Side-chain swaps in a minibinder against a FeoA-like protein

The target is the ferrous iron transporter FeoA-like domain-containing protein from Alphaproteobacteria.

Target sequence: MRLTDLPLRQPAFVETIDWESLSSVEGQRLREFGLCEGASVEALHHGGLLGRGPLAVKIGRMTIAMRRTHAAAVEVSTGPQEAQA

Starting minibinder: SHFLRAEIRNLVRRIRKLGVPVTVMPPPEEEGESEEEIRELRQIVEILRKVLRDIRKALGLPPEEDENQ

A model of the two together, with the target as the first chain:
């Protein structure tokens, strides 16, 4: 599913990133903030009318308020990769 | 729009002061001045206020009134 469709507070992991839909500058900045395949993600808030605006997401330990168009480049998986000790 | 960018910076500073690493993408200074871009800045302010509210609640701090309105 896309990050924009991820329910609030649902732990997930980055599955794929459509880097070509992002500018090289935006892609580099997101990589610096820890956006990569396998990174942990969680949607904290959906903004705007009917949740169609920016999102607050946690990627690893970083919280990013990001555009919906940028979040749409990220596909996530909510599968059983979250093992508890 | 200068007010919105300043408010975003203030909210980021306040969230970071509570120990939560946070950033905005793209940086608010890279937004233009169109009505759509200004609307997005307002939406980012709203999102950051919600993030700050959640962090304060998790820390046992009182909610700020701006976020209840």
């Amino acid at each position: 599913m896309r990050l924009t469709d991820l329910p609030l507070r649902q732990p997930a992991f980055v599955e794929t990133i459509d880097w070509e839909s992002l500018s090289s500058v935006e892609g580099q900045r997101l990589r610096e903030f820890g956006l990569c395949e396998g990174a942990s993600v969680e949607a904290l808030h959906h903004g705007g009318l009917l949740g169609r605006g920016p999102l607050a997401v946690k990627i690893g330990r970083m919280t990013i308020a990001m555009r919906r168009t940028h979040a749409a480049a990220v596909e996530v998986s909510t599968g059983p990769q979250e093992a508890q000790a | 729009s200068h007010f919105l960018r300043a408010e975003i910076r203030n909210l980021v500073r306040r969230i970071r002061k509570l120990g939560v690493p946070v950033t905005v993408m793209p940086p608010p200074e890279e937004e233009g001045e169109s009505e759509e871009e200004i609307r997005e800045l307002r939406q980012i302010v709203e999102i950051l206020r919600k993030v700050l509210r959640d962090i304060r609640k998790a820390l046992g701090l009182p909610p700020e009134e701006d976020e209840n309105q």

All structures and outcomes here are computed rather than measured, so real binding may differ.

1. Glu31Leu changes a binder loop residue that forms a salt bridge with target Arg67. The variant is predicted to bind more strongly than the starting design and becomes the working design. Leu31 only grazes Arg67, so the contacts don't explain the gain, though this particular salt bridge appears dispensable.

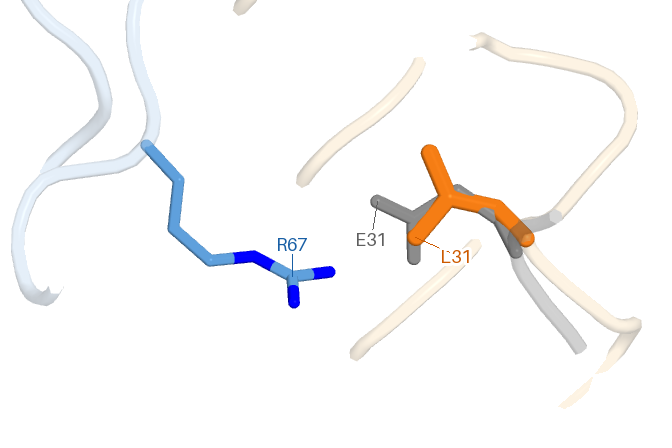
Glu31Leu beside target Arg67, with the old side chain in gray, the new one in orange and the target residue in blue. Throughout, dashed lines are the polar contacts of just the one model drawn; only those that persist from model to model count as bonds in the text.

2. Glu40Ile, in the binder's second helix, replaces another salt-bridge partner of target Arg67. The thing to know is that it weakens the modelled interaction, so Glu40 stays. Isoleucine rests against Arg67 but cannot pair with its charge, which is the likely cost.

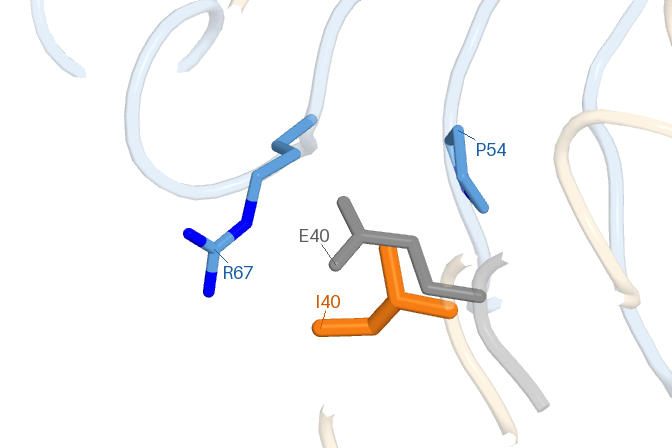
Glu40Ile with target Pro54 and Arg67.

3. Gln43Val alters a second-helix residue lying against target Gly48 and Pro54. Relative to the working design, it seems to leave predicted complex formation about the same, and it is not kept. Valine holds both contacts and adds target Gly47, suggesting that this patch does not need glutamine's amide.

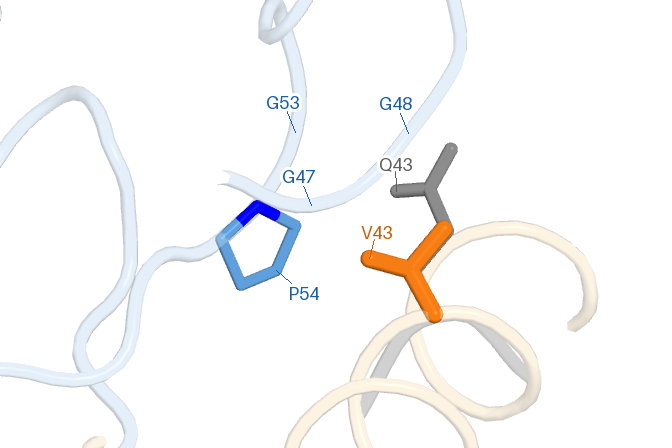
Gln43Val with target Gly47, Gly48, Gly53 and Pro54.

4. Glu40Asp shortens the helix side chain that pairs with target Arg67. Computed binding is essentially unaffected, and the working design stands. Aspartate keeps the salt bridge and also touches target Pro54. Set beside the isoleucine result, this suggests that charge matters more here than exact length.

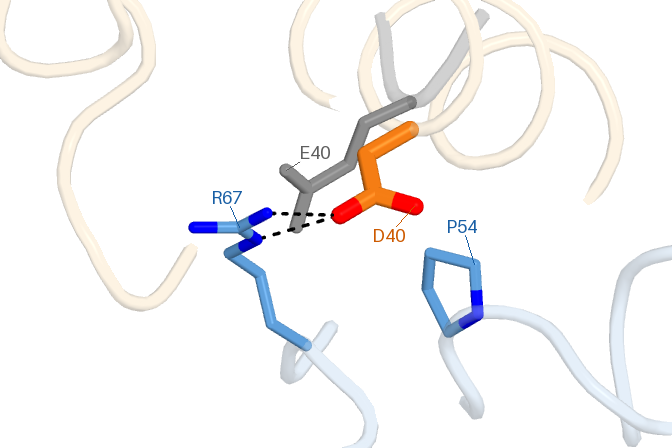
Glu40Asp with target Pro54 and Arg67.

5. Pro26Phe replaces the loop proline just past the binder's strand, where it rests on target Arg67. The variant shows reduced predicted binding and is dropped. Phenylalanine merely brushes target Arg29. Binder Met25 shifts its packing and loses its backbone hydrogen bond to Arg67, while binder Glu30 loses its salt bridge to Arg29. Proline's rigid ring may be what holds this stretch in place.

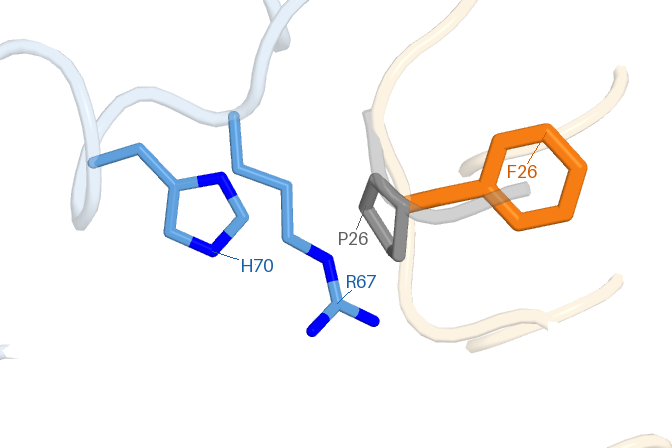
Pro26Phe with target Arg67 and His70.

6. Gln43Arg puts a long, positive side chain at the helix position touching target Gly48 and Pro54. This variant is expected to bind less strongly than the working design, so Gln43 stays. Arginine keeps both contacts, but binder Glu40 loses its salt bridge to target Arg67, and binder Ile44 comes off Pro54. The added charge or bulk probably disturbs those neighbors.

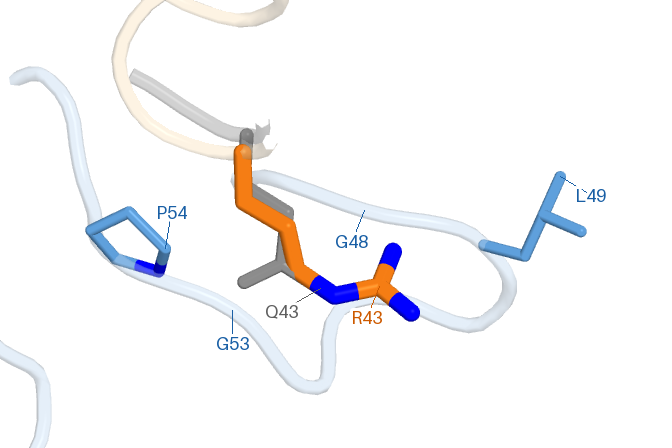
Gln43Arg with target Gly48, Leu49, Gly53 and Pro54.

7. Lys50Arg changes a second-helix residue that leans on target His45. The swap leaves the modelled interaction much as it is and is not carried forward. Arginine meets the same histidine, so either long, positive side chain seems to serve.

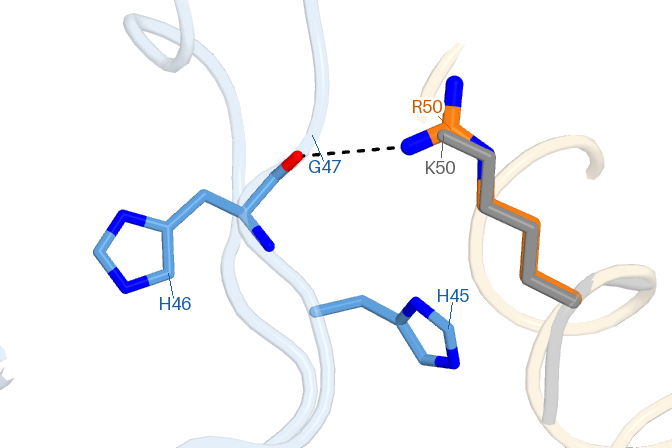
Lys50Arg with target His45, His46 and Gly47.

8. Glu40Lys reverses the charge of the helix residue paired with target Arg67. Relative to the working design, it is predicted to strongly disfavor complex formation, and it is discarded. Lysine places a positive charge close to Arg67. An electrostatic reading fits the series: keeping the attraction is neutral, removing it hurts, and turning it into repulsion hurts far more.

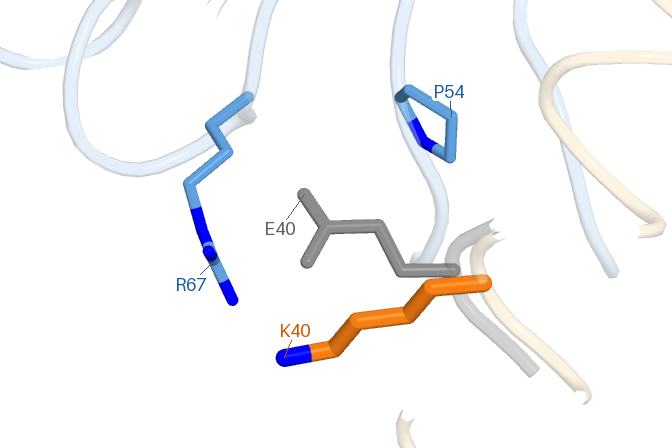
Glu40Lys with target Pro54 and Arg67.

9. Ile47Leu moves the branch point of a second-helix side chain that sits against target His46, Leu55 and Ala56. Predicted binding is about the same, and Ile47 remains. Leucine still meets Leu55 but trades the other contacts for target His45, Gly47 and Pro54. This surface apparently accepts either hydrophobic shape.

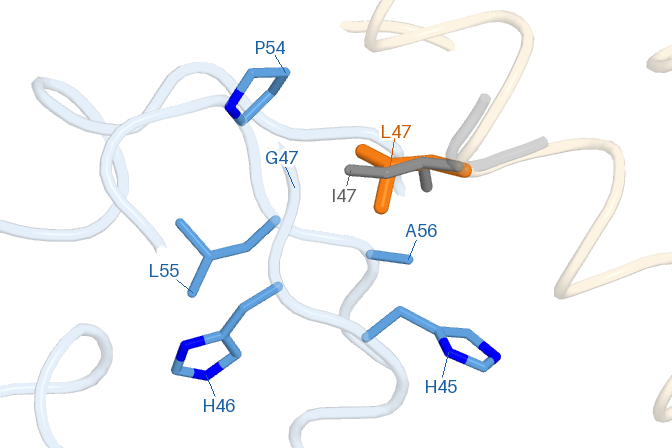
Ile47Leu with target His45, His46, Gly47, Pro54, Leu55 and Ala56.

10. Pro21Leu changes the loop residue leading into the binder's strand, which touches target Met62 and makes a backbone hydrogen bond with target Thr63. The variant shows reduced computed binding and is set aside. Leucine keeps both interactions and adds target Arg61, so its own contacts don't explain the loss. Giving up proline's backbone restraint is one possible cause.

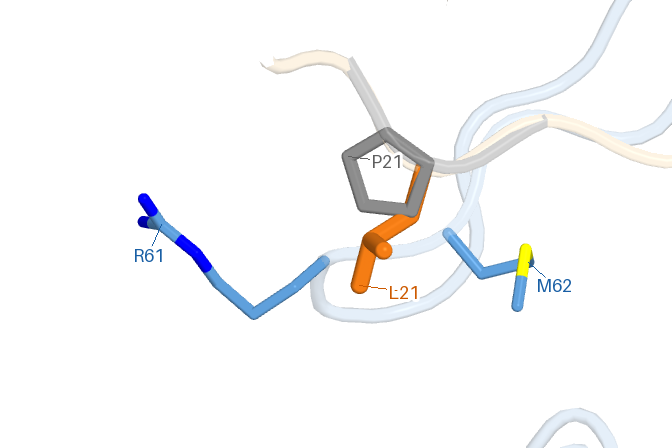
Pro21Leu with target Arg61 and Met62.

11. Glu46Phe puts an aromatic ring at a second-helix position that only skims target Gly48. The variant is predicted to bind about as strongly as the working design and is not adopted. Phenylalanine finds no lasting contact with the target, so its hydrophobic surface probably goes unused.

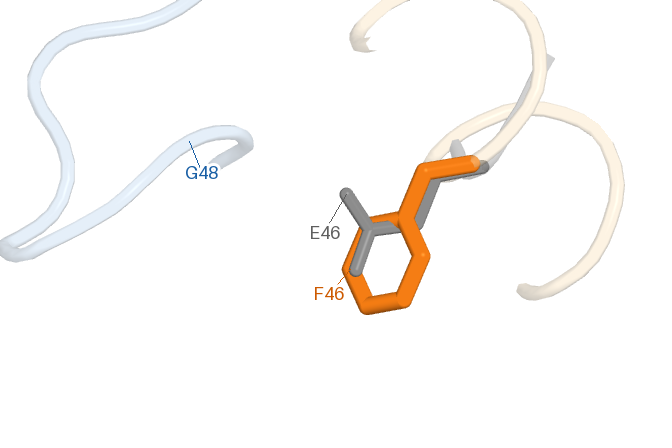
Glu46Phe with target Gly48.

12. Pro26Gln puts a flexible, polar residue in place of the loop proline on target Arg67. It weakens the predicted interaction, and the proline stays. Glutamine makes no consistent target contact. Binder Met25 loses its contact with target Ile64 and its backbone hydrogen bond to Arg67, and binder Pro27 leaves target Arg29. Phenylalanine costs Met25 the same interactions, which points to the missing proline as the cause.

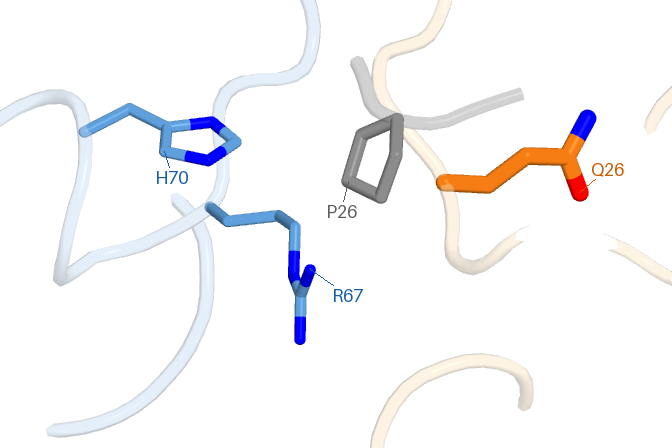
Pro26Gln with target Arg67 and His70.

13. Glu46Asp shortens the helix residue that grazes target Gly48. Relative to the working design, modelled complex formation seems unaffected, so Glu46 remains. Like phenylalanine, aspartate has no stable contact with the target, as expected for a position at the fringe of the interface.

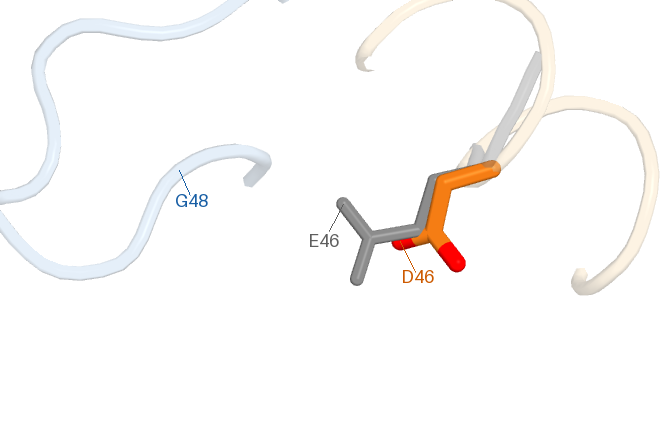
Glu46Asp with target Gly48.

14. Met25Ala trims a strand residue that contacts target Glu26, Arg29, Leu30, Phe33 and Ile64, and whose backbone hydrogen-bonds to target Ala65 and Arg67. Predicted binding is largely unaffected, and the working design keeps Met25. Alanine gives up all that packing but retains the hydrogen bonds. The backbone pairing may therefore be what counts here, however well connected the methionine looks.

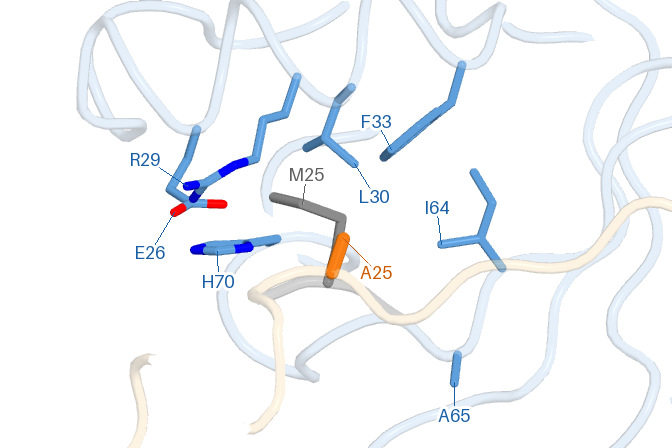
Met25Ala with target Glu26, Arg29, Leu30, Phe33, Ile64, Ala65 and His70.

15. Pro27Asp places a negative charge at a loop position resting on target Arg29. The variant shows reduced binding in the prediction and is not kept. Aspartate hardly reaches Arg29 and forms no salt bridge with it. A nearby opposite charge apparently cannot make up for proline's packing or stiffness.

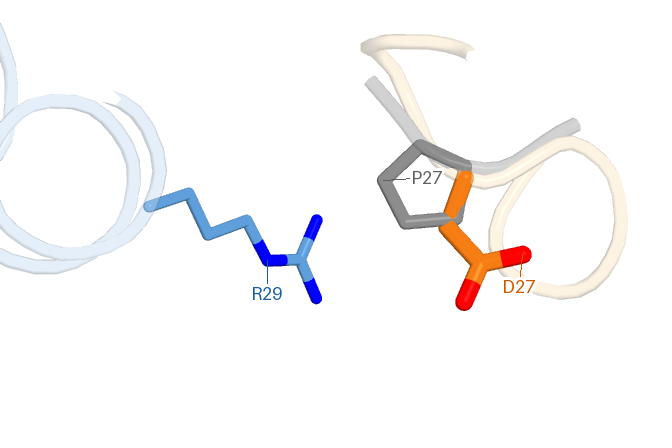
Pro27Asp with target Arg29.

16. Ile44Met puts a longer, unbranched side chain at a second-helix position touching target Pro54. The variant is predicted to bind more strongly than the working design and takes its place. Methionine keeps Pro54 and also reaches target Ala65, although binder Val24 loses its own contact with that alanine. The flexible chain probably fills the space between the binder's helix and the target's strand more fully.

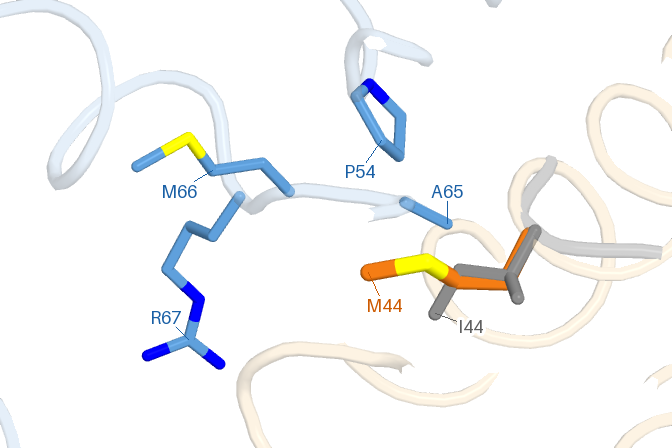
Ile44Met with target Pro54, Ala65, Met66 and Arg67.

17. Gln43Asp, made on the working design that now carries Met44, brings a negative charge to the helix position against target Gly48 and Pro54. It leaves the computed interaction about the same and is not carried forward. Aspartate keeps both contacts. Of the replacements tried here, only the long, positive arginine appears to be a problem.

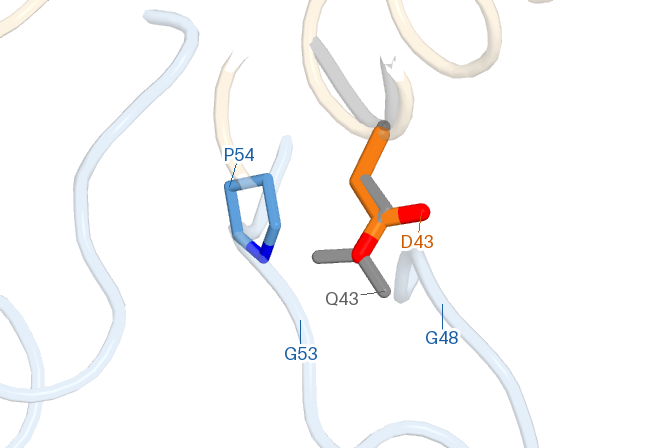
Gln43Asp with target Gly48, Gly53 and Pro54.

The best design overall is Glu31Leu+Ile44Met, which is predicted to bind far better than the starting design, with a confidently modelled interface.

Final sequence: SHFLRAEIRNLVRRIRKLGVPVTVMPPPEELGESEEEIRELRQMVEILRKVLRDIRKALGLPPEEDENQ

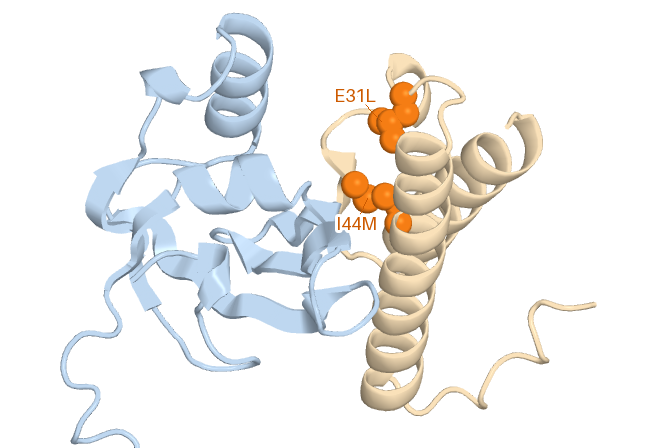
The final complex, with the target in pale blue, the binder in pale orange and the side chains of Glu31Leu+Ile44Met as orange spheres.

For this target, the predictions favor a binder that pairs a short strand with the target's backbone, using binder residues 21, 23 and 25 against target Thr63, Ala65 and Arg67. They favor keeping the flanking binder prolines at 21, 26 and 27, since every replacement tried lowers predicted binding. The side chain at binder 25 can shrink to alanine at little apparent cost, and farther along the loop, leucine is preferred to glutamate at 31.

On the binder's second helix, the predictions favor an acid at 40 to pair with target Arg67, and methionine at 44 to span target Pro54 and Ala65. Binder 47 takes isoleucine or leucine, 50 takes lysine or arginine, and 43 takes glutamine, valine or aspartate, while neither swap at 46 helps. The changes to avoid are removing those prolines, putting arginine at 43 and losing the acid at 40, above all by placing a positive charge there next to target Arg67.